An exposed β-strand asks a binder to satisfy backbone hydrogen bonds, cover hydrophobic side chains and accommodate nearby charges, all at once. The site on ribosomal silencing factor RsfS posed this problem, with acidic residues near one end of a short strand and a lysine-bearing loop at the other. The binder was a nanobody.

Target sequence: MQGQALQDFVIDKVDDLKAQDIVALNVQGKSSITDYMVICTGTSTRHVASIADHVVQSSRAAGLIPLGVEGESAADWVVVDLGDVMVHVMQEESRQLYELEKLWG

Starting nanobody: QVQLVESGGALVQPGGSLRLSCAASGFTVRYSIMRWYRQAPGKEREWVAYISGTRGRTSYEDSVKGRFTISRDDARNTVYLQMNSLKPEDTAVYYCAKVDITYDEVTVDSWGQGTQVTVSS

Co-folded model of the target and the binder:
Amino acid sequence: MQGQALQDFVIDKVDDLKAQDIVALNVQGKSSITDYMVICTGTSTRHVASIADHVVQSSRAAGLIPLGVEGESAADWVVVDLGDVMVHVMQEESRQLYELEKLWG
Amino acid sequence: QVQLVESGGALVQPGGSLRLSCAASGFTVRYSIMRWYRQAPGKEREWVAYISGTRGRTSYEDSVKGRFTISRDDARNTVYLQMNSLKPEDTAVYYCAKVDITYDEVTVDSWGQGTQVTVSS
Repeated sequence: MQGQALQDFVIDKVDDLKAQDIVALNVQGKSSITDYMVICTGTSTRHVASIADHVVQSSRAAGLIPLGVEGESAADWVVVDLGDVMVHVMQEESRQLYELEKLWG
Repeated sequence: QVQLVESGGALVQPGGSLRLSCAASGFTVRYSIMRWYRQAPGKEREWVAYISGTRGRTSYEDSVKGRFTISRDDARNTVYLQMNSLKPEDTAVYYCAKVDITYDEVTVDSWGQGTQVTVSS
């Protein structure tokens, strides 16, 4: 599972745990790191951690081992690297402070 | 295949109102960053308003703030621009766009063909 199909899978998994404000981006040819991004928000550090873990465990169960997970311990902003898709799970405060939001306005 | 079709452009008098529509196909607007742009004669295309993500976050360029409202109907996969208190300076071709973000750059993935709005007495 790869490319846009993987992005759709990730959207479904973050939505399973009621992640808020989901945005799906196609960054093919625009980023050297990944092809797609999924950005979403959790309501607490516990919720952020749960969303990220669900993505990780669901990915493993589907036969795709994550290349990396960053930020798990603090869980105010967790990044899950699935190769073709980079998943960002943030608390609202982290979401608002990061330049990703400013780049849209 | 991604398609964006704008409609609703017209000739109106100053102070009038219009509602533009952008029907999208080939992708889901609910998960996308959608913008309205406009291009006045002899000028570059400029950003007007956006709506983004499942929460539907919105923002507006200063000259239209308080007069224009972007919205969407997720069930119809359609984005709207309600334009009130129109001024001659709002005369332009209005474009709907699906956009993507890289590190420091907003890029347009897909454009519609545009709809003409003319505000004159």

All structures and outcomes here were computed rather than measured, and real binding may differ. Numbering is sequential along each chain and follows no antibody scheme.

At the start, the nanobody's CDR1 lay against the strand, with Y31 hydrogen-bonded to target A24 and I33 covering target V23 and L25. CDR2 met target D21 and I22, while CDR3 reached target N26 and K30. Each design introduced substitutions into the best nanobody so far, called the incumbent.

## Design 1: T102E

Predicted affinity after T102E stood below that of the incumbent. In CDR3, threonine had rested against target K30. Glutamate might seem a natural partner for lysine, but the variant could not be placed reliably, so no contacts explained the loss.

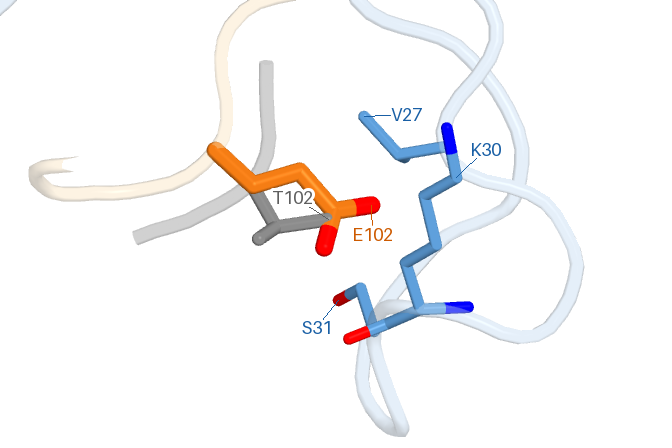
T102E beside target V27, K30 and S31, with the old side chain gray, the new one orange and target residues blue. Each close-up shows one of several predicted models, with close polar atoms joined by dashes; the description keeps to bonds found in a majority of the models.

## Design 2: D100Y

The computed change in binding for D100Y was a decrease. This CDR3 aspartate had hydrogen-bonded to the backbone of target N26 and formed a salt bridge with target K30. The variant's pose was uncertain, but a bulky, neutral ring probably could not reproduce that arrangement.

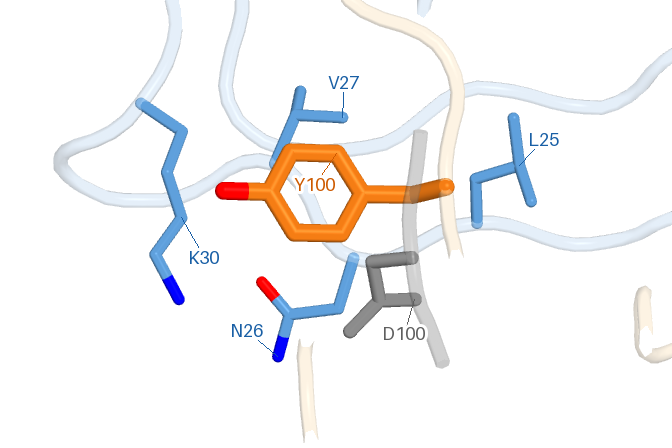
D100Y beside target L25, N26, V27 and K30.

## Design 3: T107F

Comparing T107F with the incumbent gave a large predicted advantage to the variant. Phenylalanine gave up threonine's hydrogen bond to target K30 but stayed against that residue, plausibly covering the lysine's hydrocarbon stem. Elsewhere in CDR3, E105 took over the salt bridge to target K30 from D100, which gained contact with target L25. This variant became the incumbent.

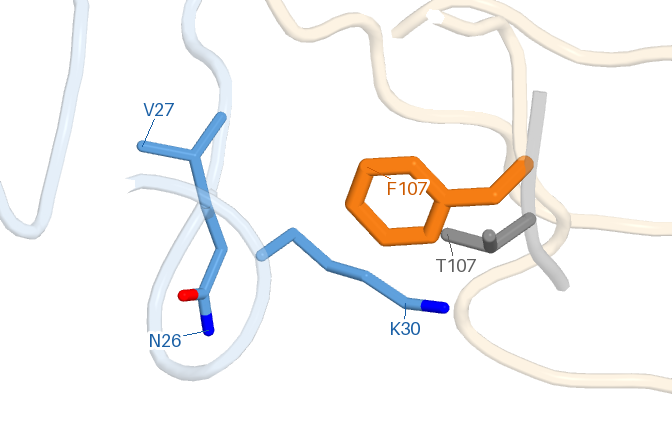
T107F beside target N26, V27 and K30.

## Design 4: F107D

Given F107D, the variant was expected to fall far short of the incumbent in binding. No dependable pose emerged once the ring against target K30 was gone. The result suggested that nonpolar surface served this position better than a complementary charge.

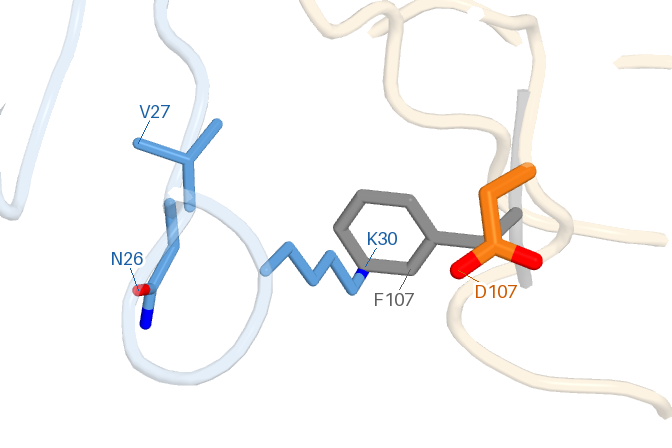
F107D beside target N26, V27 and K30.

## Design 5: R35Y

The model indicated impaired binding for R35Y. At this CDR1 position, both arginine and tyrosine hydrogen-bonded to the backbone of target L103. Binder I101, however, lost contact with target L25, so the cost may have been indirect.

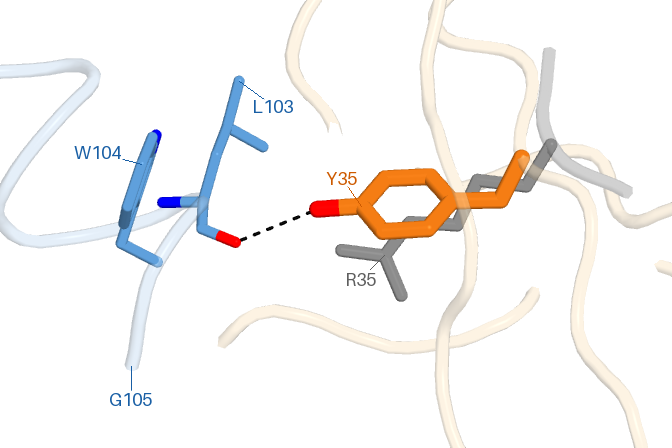
R35Y beside target L103, W104 and G105.

## Design 6: Y103G

Against the incumbent, Y103G roughly tied on predicted affinity. The CDR3 tyrosine had leaned on target H88, whereas glycine found no steady partner. Contacts from binder I101 to target L25 and binder E105 to target K30 also disappeared. The ring appeared dispensable, but the substitution was not kept.

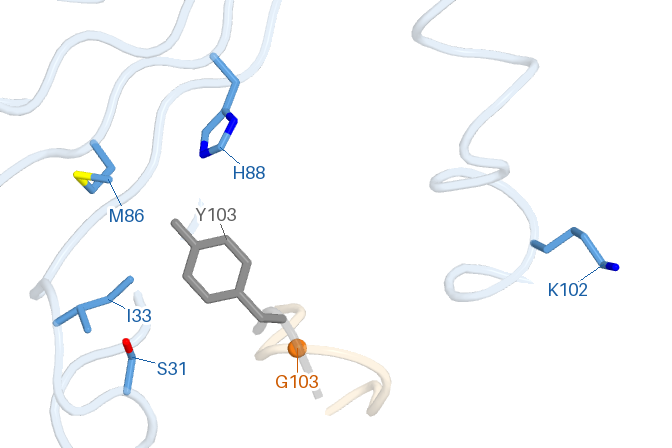
Y103G near target M86, H88 and K102.

## Design 7: F107Y

Modelled affinity after F107Y lay below the incumbent's. Tyrosine preserved the contact with target K30 and added a hydrogen bond to the backbone of target N26. That bond may not have repaid the cost of stripping water from the hydroxyl, and phenylalanine stayed.

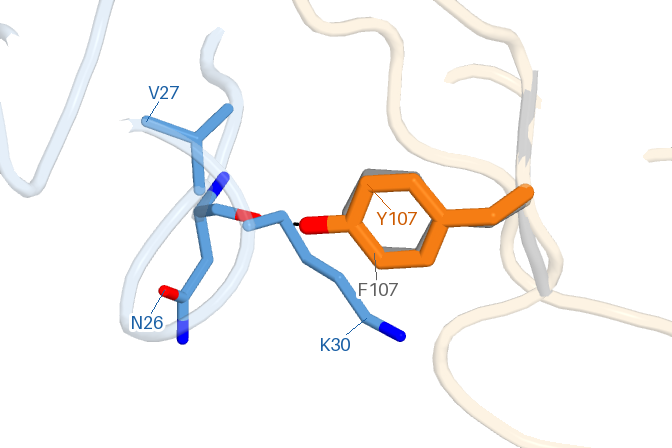
F107Y beside target N26, V27 and K30.

## Design 8: Y31L+T54L

For Y31L+T54L, the predicted change in binding was a large decrease. Binder Y31 had covered target I11 and I22, while T54 in CDR2 had hydrogen-bonded to the backbone of target D21 and I22. Leucine offered neither an aromatic face nor a hydroxyl. Either loss could have mattered, and the variant had no trustworthy pose.

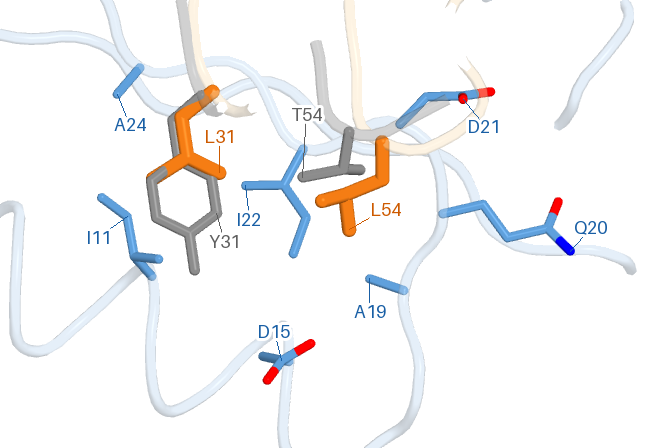
Y31L+T54L near target I11, D21, I22 and A24.

## Design 9: S52F

Between S52F and the incumbent, the computed advantage went to the incumbent. The small CDR2 serine had only grazed target D21 and V23, whereas phenylalanine reached target E99. Setting a nonpolar ring against a carboxylate may have made the added contact unfavorable.

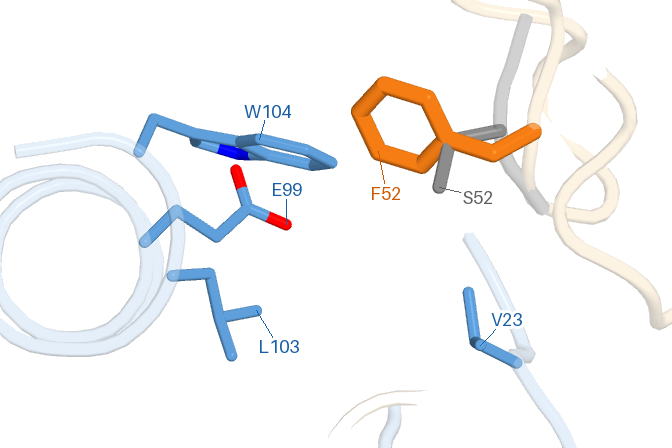
S52F near target V23, E99, L103 and W104.

## Design 10: D100G+T102S

With D100G+T102S, binding was expected to fall well short of the incumbent's. Glycine lost aspartate's hold on target N26 and scarcely reached target L25, from which binder I101 also withdrew. Serine stayed against target K30 and bonded to its backbone, and binder Y50 gained a hydrogen bond to target W104. These gains apparently did not compensate, although this design alone could not separate the substitutions.

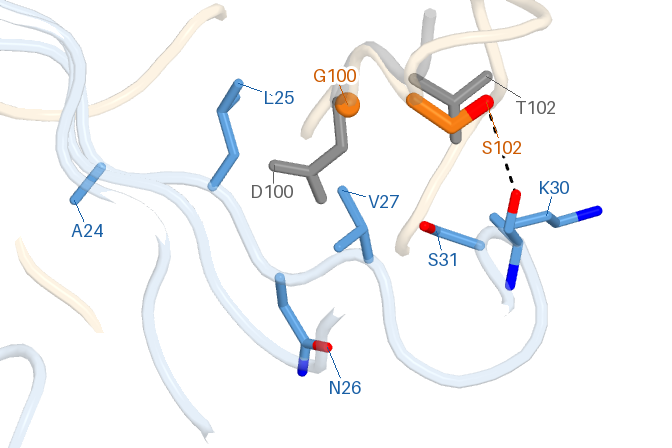
D100G+T102S beside target L25, N26, V27 and K30.

## Design 11: T54S+R57K

The model returned improved binding for T54S+R57K. Serine retained threonine's hydrogen bonds to the backbone of target D21 and I22, suggesting that the methyl group was unnecessary. Also in CDR2, lysine kept arginine's salt bridge with target D21 but exchanged target E92 for E99 as its other partner. Neither substitution could be credited alone, and both entered the new incumbent alongside F107.

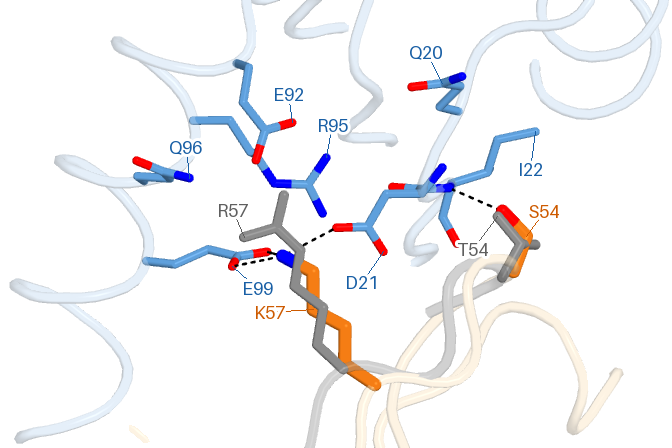
T54S+R57K near target D21, I22, E92 and E99.

## Design 12: T102V

Against the incumbent, T102V lost on predicted affinity. Valine, similar in shape to threonine, still touched target V27 and K30, and binder I101 gained contact with target W104. However, binder Y103 lost its backbone hydrogen bond to target K102, and binder E105 its salt bridge to target K30. The hydroxyl may have helped to organize CDR3.

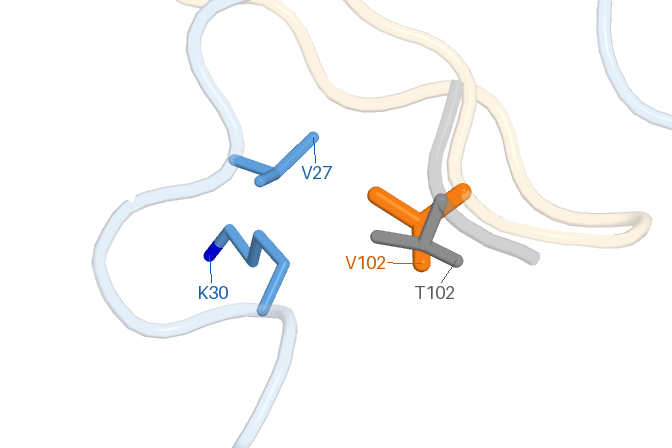
T102V beside target V27 and K30.

## Design 13: D109E

Computed affinity after D109E stood above that of the incumbent. The CDR3 aspartate had hardly reached target N26, whereas glutamate lay against it and formed a hydrogen bond. An extra methylene probably supplied the necessary reach without altering the charge. E109 was carried forward.

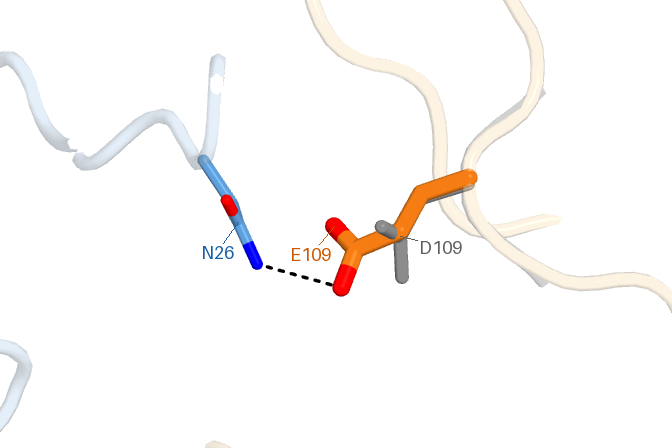
D109E beside target N26.

## Design 14: Y31R

The predicted effect of Y31R was a large decrease in binding. Arginine kept the backbone bond to target A24 and the contact with target I11, but lost target I22. Binder S54 also lost its hydrogen bonds to that isoleucine, and binder G26 its bond to target Q4. New contacts from binder R55 to target Q20 and D21 did not make up the difference. The ring probably both covered the hydrophobic patch and helped to seat CDR2.

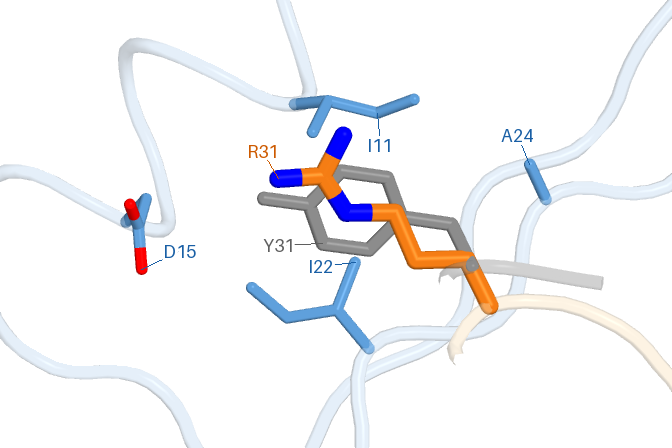
Y31R beside target I11, D15, I22 and A24.

## Design 15: T102S

T102S against the incumbent was about a tie in modelled binding, and was not adopted. Serine maintained contact with target V27 and K30, although binder G26 lost its bond to target Q4. Considered with valine, this suggested that the hydroxyl mattered more than the methyl. It also pointed to D100G as the likelier cause of the loss in design 10, albeit in a different background.

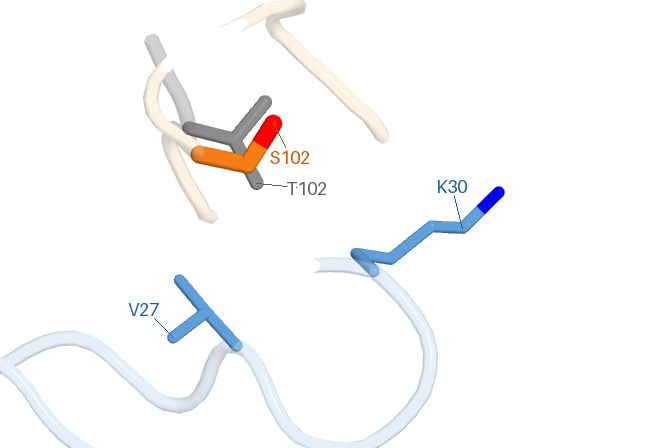
T102S beside target V27 and K30.

## Design 16: G26I+S54D

Given G26I+S54D, the variant was expected to bind less well than the incumbent. In CDR1, isoleucine only brushed target Q4, to which glycine's backbone had bonded. Aspartate preserved serine's hydrogen bonds but brought negative charge close to target D15 and D21. Repulsion, the lost bond or both could have been responsible.

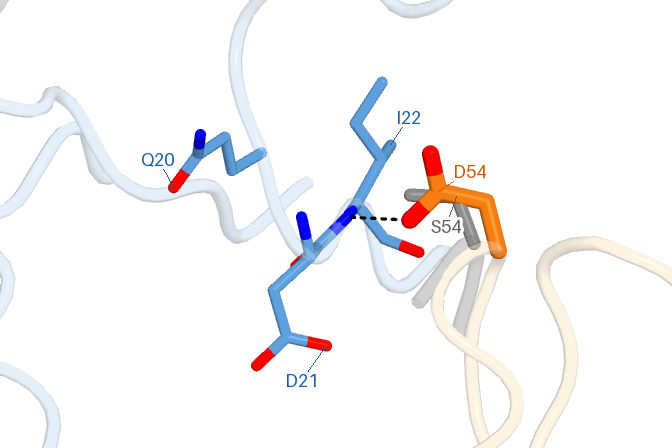
S54D beside target Q20, D21 and I22.

## Design 17: F27L+R55S

The model showed essentially unaltered binding for F27L+R55S. In CDR1, leucine lost phenylalanine's marginal contact with target Q4, and neighboring G26 lost its bond to the same residue. Serine stayed against target D21, as arginine had, and added a bond to its backbone, while binder K57 gained contact there too. The changes may have been minor or offsetting, and the incumbent remained.

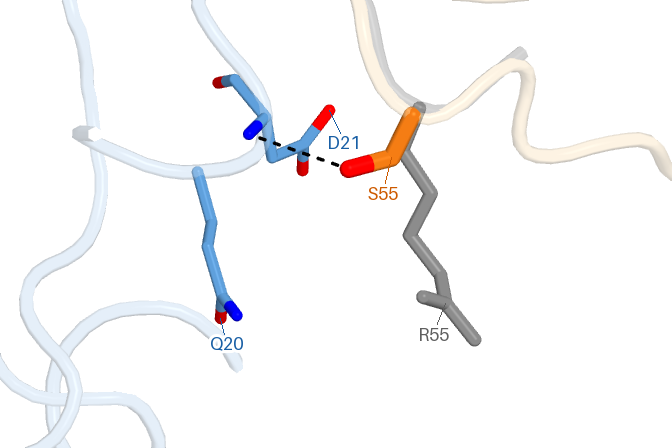
R55S beside target Q20 and D21.

## Design 18: V99W+T102E

Against the incumbent, V99W+T102E lost heavily on predicted affinity. In CDR3, V99 had made no lasting target contact, while T102 had touched target V27 and K30. The variant's placement was too uncertain to interpret. T102E had already been unfavorable alone, but tryptophan's share remained unknown.

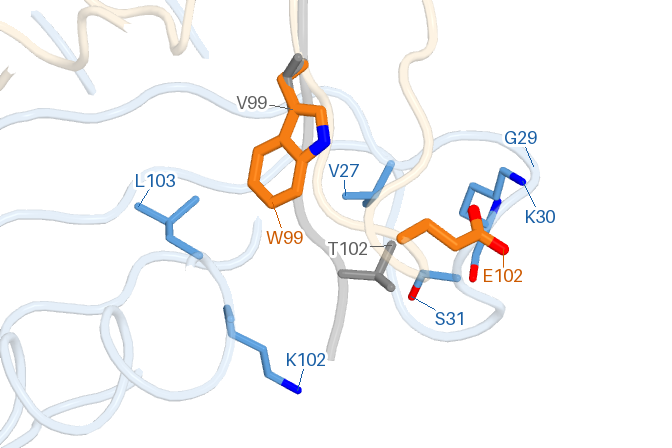
V99W+T102E laid onto the earlier design's pose, near target V27, K30, K102 and L103.

The best design overall was that of design 13, which carried T54S+R57K+T107F+D109E. It had a confidently modelled interface and was predicted to bind far better than the starting nanobody.

Final nanobody: QVQLVESGGALVQPGGSLRLSCAASGFTVRYSIMRWYRQAPGKEREWVAYISGSRGKTSYEDSVKGRFTISRDDARNTVYLQMNSLKPEDTAVYYCAKVDITYDEVFVESWGQGTQVTVSS

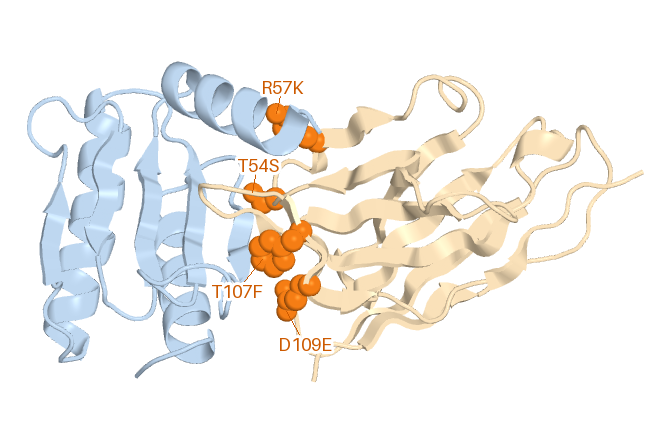
The final complex, with the target pale blue, the binder pale orange and side chains that differ from the start as orange spheres.

The predictions favored a binder that followed the target's backbone from D21 to N26 while covering the adjoining hydrophobic surface. On the nanobody, this meant aromatic Y31 over target I11 and I22, nonpolar I33 over target V23 and L25, a small hydroxyl side chain at position 54, and D100 bonded to the backbone of target N26. Around target K30, they favored phenylalanine at binder position 107 and threonine or serine at 102. Binder E109 supplied the reach to target N26, and K57, tested only together with S54, paired with target E99.

The predictions disfavored acidic side chains at binder positions 102 and 107 despite the nearby lysine, a bulky ring at 52, tyrosine at 35, and the replacements tried for Y31 and D100. Negative charge at binder position 54 was also suspect, although it was never tested alone.